# Replacements in a minibinder against methylated-DNA--protein-cysteine methyltransferase

The target is methylated-DNA--protein-cysteine methyltransferase from unclassified Candidatus Bathyarchaeota.

Target sequence: MRVRGARISYYDSPVGRFWFAFNRKGVFAASLRDRATFLSWLAARGVEASPRPAGMPGQLEAELDAYFSGQPVEFEAPIWFAWGTDFQRAVWEVVRSIPYGQTRSYSWVAERVGRPRACRAVGAALKANPILLLVPCHRVVRADGSLGGFSPGLEVKEWLLRHEGALQGQRQRSQGRMGRR

Starting binder: MSEAERRIRRFARELRELARRIPDPSPRRFALRFAEYYGRQYFRRRPPGISEEQMERQAEADLAFIRGYVPR

The two are predicted to dock like this:
Amino acid sequence: MRVRGARISYYDSPVGRFWFAFNRKGVFAASLRDRATFLSWLAARGVEASPRPAGMPGQLEAELDAYFSGQPVEFEAPIWFAWGTDFQRAVWEVVRSIPYGQTRSYSWVAERVGRPRACRAVGAALKANPILLLVPCHRVVRADGSLGGFSPGLEVKEWLLRHEGALQGQRQRSQGRMGRR
Amino acid sequence: MSEAERRIRRFARELRELARRIPDPSPRRFALRFAEYYGRQYFRRRPPGISEEQMERQAEADLAFIRGYVPR
């Protein structure tokens, strides 16, 4: 599938600058990596976007403002998957269904995609998530409540979950990890 | 500058002070990113629909989060 008309934009957040790539169909990539790395990642996939940022799509900007102000946002700005295997896309679609402020286990995701024994493969698919935040892979955690992995870093994952109220009222092992600092 | 600006600048300073007390490099760099964000965000623009009170509550929550990386 070829991506046409790609533009980029960014949003500054407490956890870093998010870079978004989008076209007429919607957002197809989002990352916390720097601009040069993001553009190289796109170019490796056959997407050339102007390096000069365009204006943020108005619906996405309003949703990001609301999300980072602490409102329980369900992102409705259009997205689409330019890449990914059938399995990866199935995982990303299931993860999109996890509500703001909630978490699910890797095994829950594996079961929902019809491969209940594929937890490691689910983890790999989440690592390959092309649309950070809008596909909320940070909401997938281990069954014991520990965070697992997260490409932008576990501090970012923990922050996003606390921000959403997904960790409030839990005695998480993050206290033990932070306490061993 | 306004009273709200003074409070946010003070908050950014507190984050930098807390970051100095974080021994591990990764969470320390993360804390410093917060300090830069709050110091710059307020002077660039405030997101539509967020009150000064909401900004202060978010800042207090982020400070508490960062304090969790400081050893006792």

Nothing here is measured in a lab: every structure and every outcome is a computed prediction.

## D24F + R33S + I50M

How does the starting binder respond to D24F + R33S + I50M?

The replacements are predicted to be harmless but no help, so the start remains the incumbent, the best design so far. In binder helix 2, Arg33 only grazes target Gly16, whereas Ser33 hydrogen-bonds to the target backbone at Pro14 and Gly16. In the binder's loops, position 24 has no lasting contact either way, and Met50 rests on target Ser69 just as Ile50 does.

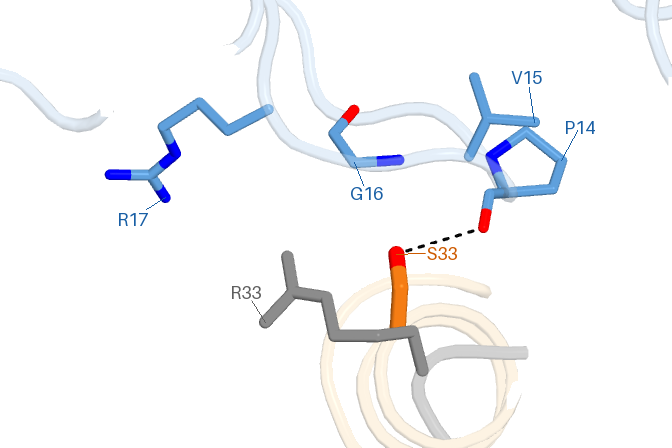
R33S near target Pro14, Val15 and Gly16, with the old side chain gray, the new one orange and the target's residues blue. In every panel, a dashed line is a polar contact in that particular model; some don't hold up in repeat predictions, and the text doesn't count them.

## G68D + Y69F

What does G68D + Y69F do in binder helix 3?

The calculation is indifferent, and the incumbent stays. Binder Asp68 gains a salt bridge with target Arg171. Binder Phe69 still lies against target Glu155 but, lacking a hydroxyl, gives up the hydrogen bond to target Glu158. Gain and loss may cancel, or neither may matter much.

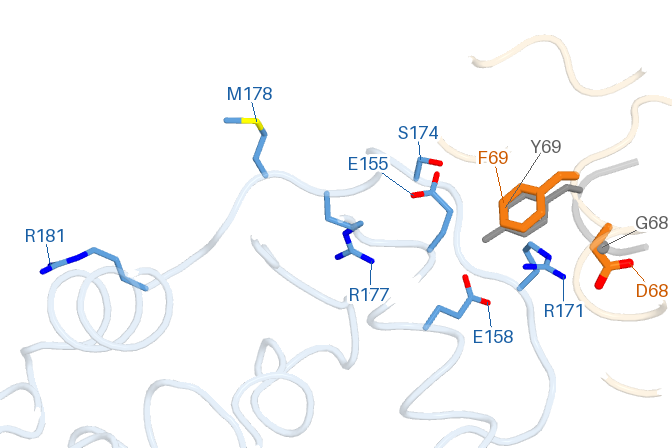
Y69F + G68D with target residues including Glu155, Glu158, Arg171 and Met178.

## I50T + F65G

How does a design with I50T + F65G fare?

It is disfavored by the calculation and set aside. Phe65 in binder helix 3 covers target Glu158, Trp159 and Arg162, and glycine has no side chain to take over. In the binder loop, Thr50 hardly reaches target Ser69, where Ile50 sits snugly. Lost packing is a likely cause, though either replacement could be responsible.

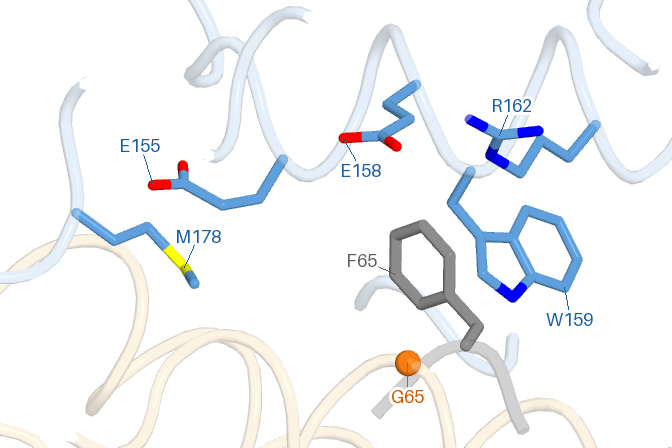
F65G beside target Glu158, Trp159 and Arg162.

## F34W

What follows from F34W alone, in binder helix 2?

This replacement is predicted to be very harmful and is dropped. Binder Phe34 fits against target Pro14 and Trp159, but with tryptophan the binder cannot be placed reliably, leaving no new contacts to inspect. The larger ring system may simply lack room.

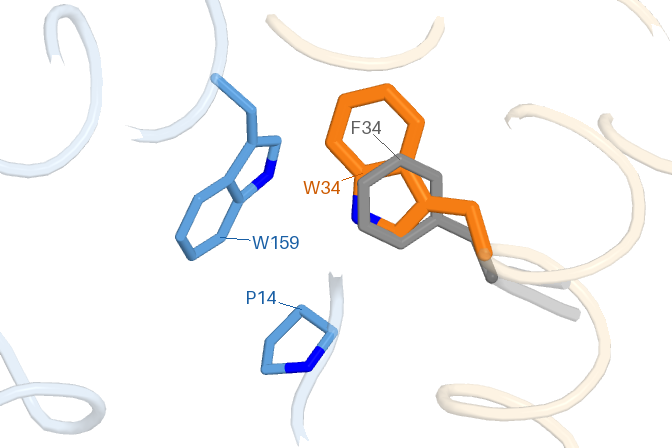
F34W next to target Pro14 and Trp159.

## S26Y

Does S26Y, early in binder helix 2, change the prediction?

It comes out about neutral, and the starting design is retained. Binder Ser26 hydrogen-bonds to target Glu155, while Tyr26 leans on target Arg180 instead. Binder Arg33 also settles against target Val15 and Gly16. The serine's hydrogen bond therefore seems replaceable.

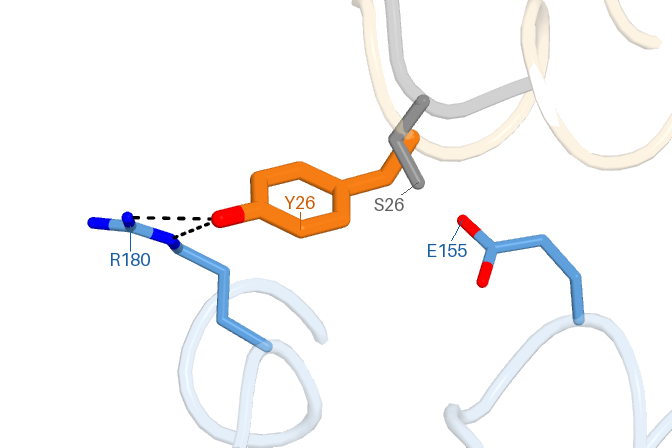
S26Y with target Glu155 and Arg180.

## F65I

What is the effect of F65I in binder helix 3?

The calculation disfavors it, so Phe65 stays. Binder Ile65 reaches target Arg162 but lets go of Glu158 and Trp159, and the binder shifts on the target. Being hydrophobic is apparently not enough here: a broad, flat ring probably spans this patch better than a short, branched side chain.

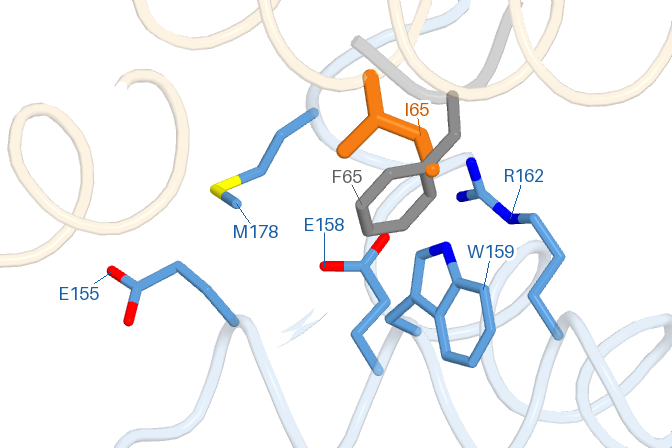
F65I facing target Glu158, Trp159 and Arg162.

## P27R + Y37D

Where does P27R + Y37D, both in binder helix 2, leave the design?

The pair is predicted to be helpful, and this design becomes the incumbent. Binder Arg27 lies against target Glu155, as the proline does. Binder Asp37 trades tyrosine's packing on target Ser13 and Pro14 for a hydrogen bond to the backbone of target Gly16. The binder also moves, bringing its Phe34 onto target Val15. A positive charge plausibly suits the acidic surface around target Glu155, but this design cannot separate the two replacements.

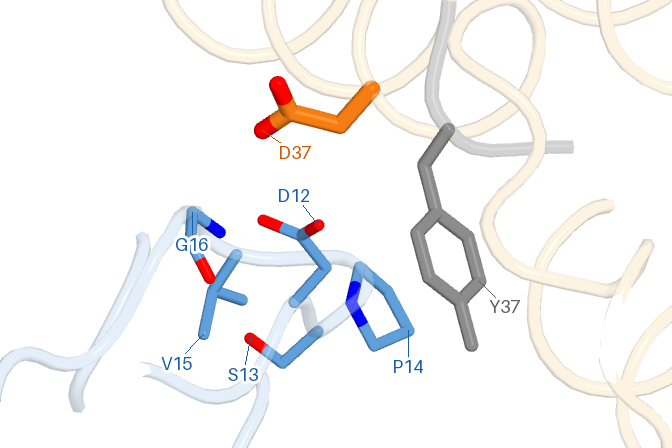
Y37D along the target stretch from Asp12 to Gly16.

## R27P + F30L

What happens when the incumbent receives R27P + F30L?

The design is strongly disfavored and is discarded. It returns binder position 27 to proline and shrinks binder Phe30, which touches target Val15, Glu155 and Val156. No trustworthy arrangement of the complex emerges, so contacts cannot show which replacement is responsible.

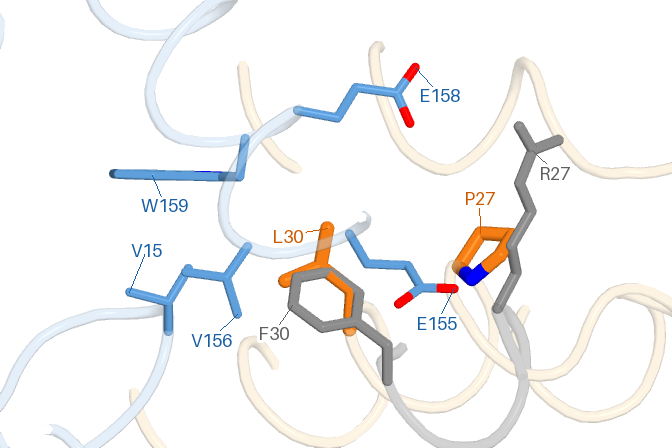
F30L + R27P laid onto the earlier design's pose, near target Val15, Glu155 and Val156.

## F30L

How does F30L perform by itself?

It too is predicted to be very harmful, and the incumbent stands. Binder Leu30 keeps target Val15 and Glu155 but falls short of Val156. Elsewhere, binder Arg27 leaves target Glu155, and binder Asp37 loses its hydrogen bond to target Gly16. With these particular neighbors, the smaller side chain seems to disturb how helix 2 sits.

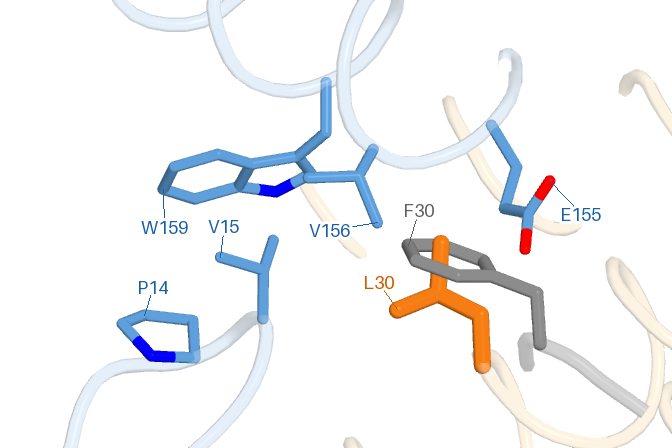
F30L among target Val15, Glu155, Val156 and Trp159.

## P47Y + F65H

What does the calculation make of P47Y + F65H?

It disfavors the pair heavily, and neither replacement is kept. In the incumbent, binder loop residue Pro47 rests on target Asp65, while binder Phe65 covers target Glu158, Trp159 and Arg162. The new design has no dependable placement. A reshaped loop or a more polar ring could each be at fault.

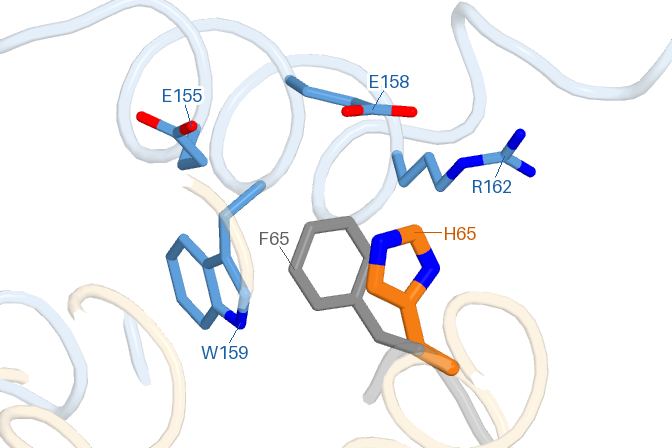
F65H overlaid on the earlier design's pose, with target Glu158, Trp159 and Arg162.

## F30L + F34A + D37Y

What comes of F30L + F34A + D37Y, on successive turns of binder helix 2?

The combination is favored by the calculation and makes a new incumbent, which also keeps Arg27. Binder Ala34 gives up phenylalanine's packing on target Pro14, Val15 and Trp159, but its backbone now hydrogen-bonds to the backbone of Pro14. Binder Tyr37 lies across target Asp12, Ser13 and Pro14, and binder Leu30 meets target Val15 and Glu155.

Alanine may let the helix approach the target loop more closely, although no single replacement can take the credit. F30L, so damaging alone, evidently depends on its neighbors.

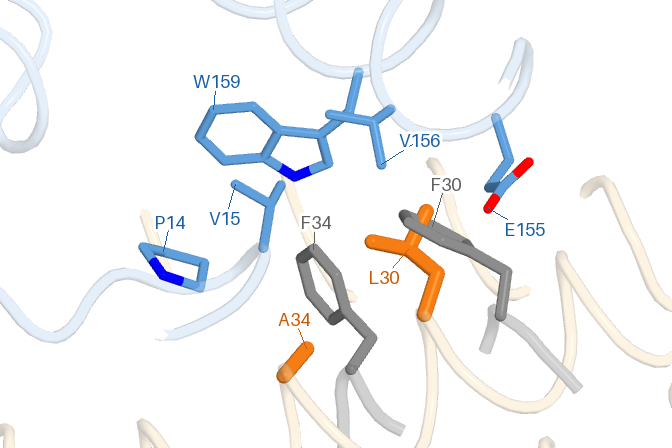
F30L + F34A beside target Pro14, Val15, Glu155 and Trp159.

## Q41P + D62N + F65Y

How does Q41P + D62N + F65Y compare with the incumbent?

The set is predicted to be very harmful and is not adopted. Binder Pro41 loses glutamine's contact with target Asp12 and may kink helix 2. In binder helix 3, Asn62 touches target Trp159 without aspartate's hydrogen bond, and Tyr65 holds target Arg162 but not Glu158 or Trp159. Binder Arg45 also loses a salt bridge with target Asp65. Any of these losses could contribute.

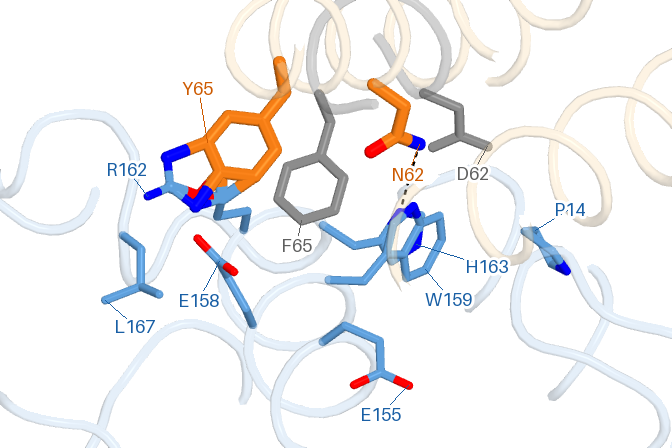
F65Y + D62N near target Glu158, Trp159, Arg162 and His163.

## L30F + I50L

What is the verdict on L30F + I50L?

The calculation strongly disfavors it, leaving the incumbent in place. Binder Phe30 adds contacts with target Val156 and Trp159, yet the backbone hydrogen bond between binder Ala34 and target Pro14 disappears. In the binder loop, Leu50 keeps target Ser69 but loses Gln71. The ring may prop helix 2 away from the target when position 34 is alanine, though the loop replacement could share the blame.

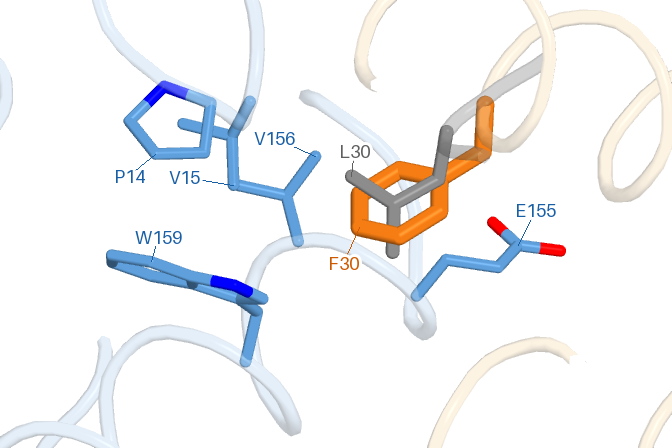
L30F with target Pro14, Val15, Val156 and Trp159.

## Y69T

Does Y69T, late in binder helix 3, make a difference?

It is predicted to be helpful and is carried into the incumbent. Binder Tyr69 hydrogen-bonds to target Glu158, whereas Thr69 makes no persistent contact. Binder Arg27 now forms a salt bridge with that same glutamate and lies against target Glu155, although binder Asp62 loses its hydrogen bond to target Trp159. The benefit may be indirect, with the departing tyrosine freeing the glutamate for a charged partner.

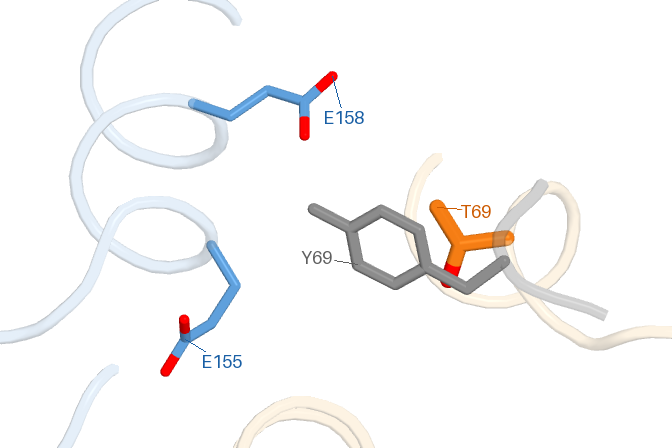
Y69T near target Glu155 and Glu158.

## Y37R + Y42F + I50P

How does the design with Y37R + Y42F + I50P turn out?

It is sharply disfavored and goes no further. In the incumbent, binder Tyr37 covers target Asp12 through Pro14, binder Tyr42 touches target Ser69, and binder Ile50 touches target Gln71. With all three replaced, the binder's position is too uncertain for contacts to explain the result.

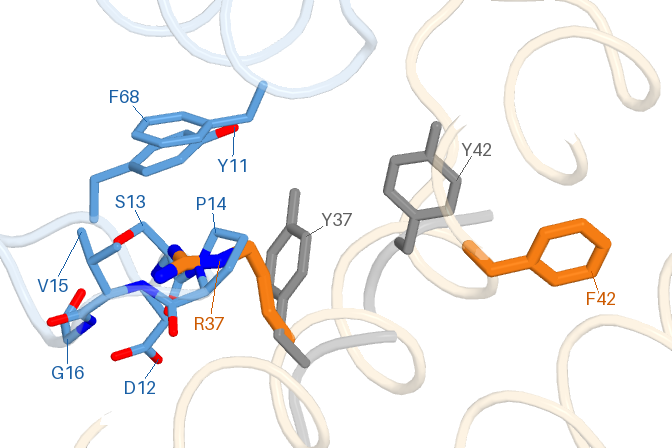
Y37R + Y42F superimposed on the earlier design's pose, with target Asp12, Ser13, Pro14 and Phe68.

## R27P

What does R27P do on its own?

Restoring the proline is predicted to be very harmful, so Arg27 remains. Binder Pro27 still meets target Glu155 but cannot form the salt bridge with Glu158. A hydrogen bond regained between binder Ser26 and target Glu155 does not compensate. This isolates the value of arginine in the current design, and the charge pair is the likely reason.

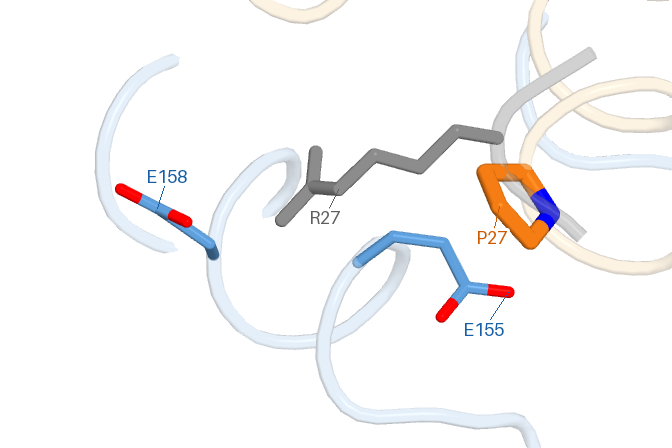
R27P opposite target Glu155 and Glu158.

## R33L + Y37F + Q58H

How is R33L + Y37F + Q58H judged?

It is disfavored by the calculation, and the incumbent holds. Binder Leu33 stays on target Gly16, and binder Phe37 keeps tyrosine's partners while adding target Phe68. In binder helix 3, His58 reproduces glutamine's contacts, including the hydrogen bond to target His163. These similarities do not explain the decline. Losses elsewhere might: binder Met55 leaves target Ser69, and binder Phe65 leaves target Trp159.

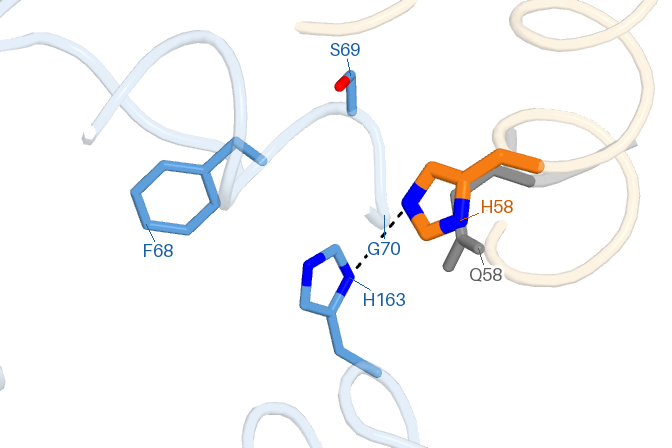
Q58H with target Phe68, Ser69, Gly70 and His163.

## R33W

What results from R33W in binder helix 2?

The replacement is predicted to be very harmful and is rejected. Binder Arg33 touches only target Gly16, while Trp33 also spreads over target Asp12, Ser13 and Pro14 and hydrogen-bonds to the Ser13 backbone. However, binder Ala34 loses its backbone bond to target Pro14, and the salt bridge from binder Arg27 moves from target Glu158 to Glu155. The bulky ring seems to gain its contacts at the expense of more useful ones.

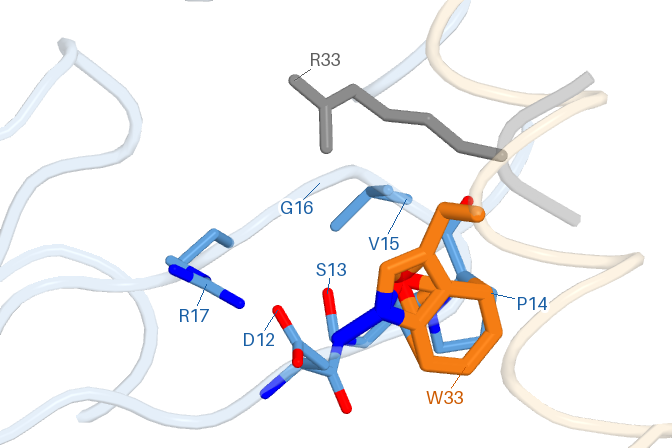
R33W alongside target Asp12, Ser13, Pro14 and Gly16.

## P27R + F30L + F34A + Y69T

The best design overall carries P27R + F30L + F34A + Y69T, with position 37 back at its original tyrosine. The calculation strongly favors it over the start and models its interface with confidence.

Final binder: MSEAERRIRRFARELRELARRIPDPSRRRLALRAAEYYGRQYFRRRPPGISEEQMERQAEADLAFIRGTVPR

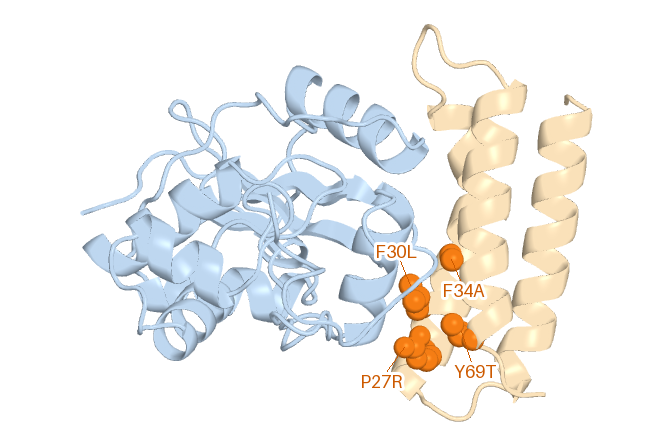
The whole final complex, with the target pale blue, the binder pale orange and side chains that differ from the start as orange spheres.

## What this target wants from a binder

Along the target loop from Asp12 to Gly16, the predictions favor a closely fitted helix. Binder Leu30, a small Ala34 whose backbone bonds to target Pro14, and an aromatic Tyr37 are favored as a set. Facing the acidic target residues Glu155 and Glu158, the preference is for a long, positive Arg27 on the binder, with a small Thr69 that appears to leave it room.

Over target Glu158, Trp159 and Arg162, phenylalanine is the preferred residue at binder position 65: every design replacing it is disfavored, though only isoleucine is tested alone. The modelled interface also includes salt bridges from binder Arg45 to target Glu61 and Asp65, hydrogen bonds from binder Gln58 and Asp62 to target His163, and binder Tyr42, Pro47 and Met55 gathered on target Ser69. None of these is tested singly.

The predictions argue against tryptophan at binder position 33 or 34, proline in place of Arg27, and changing position 30 without regard to positions 34 and 37. They favor preserving the fit of helix 2 over simply adding contacts.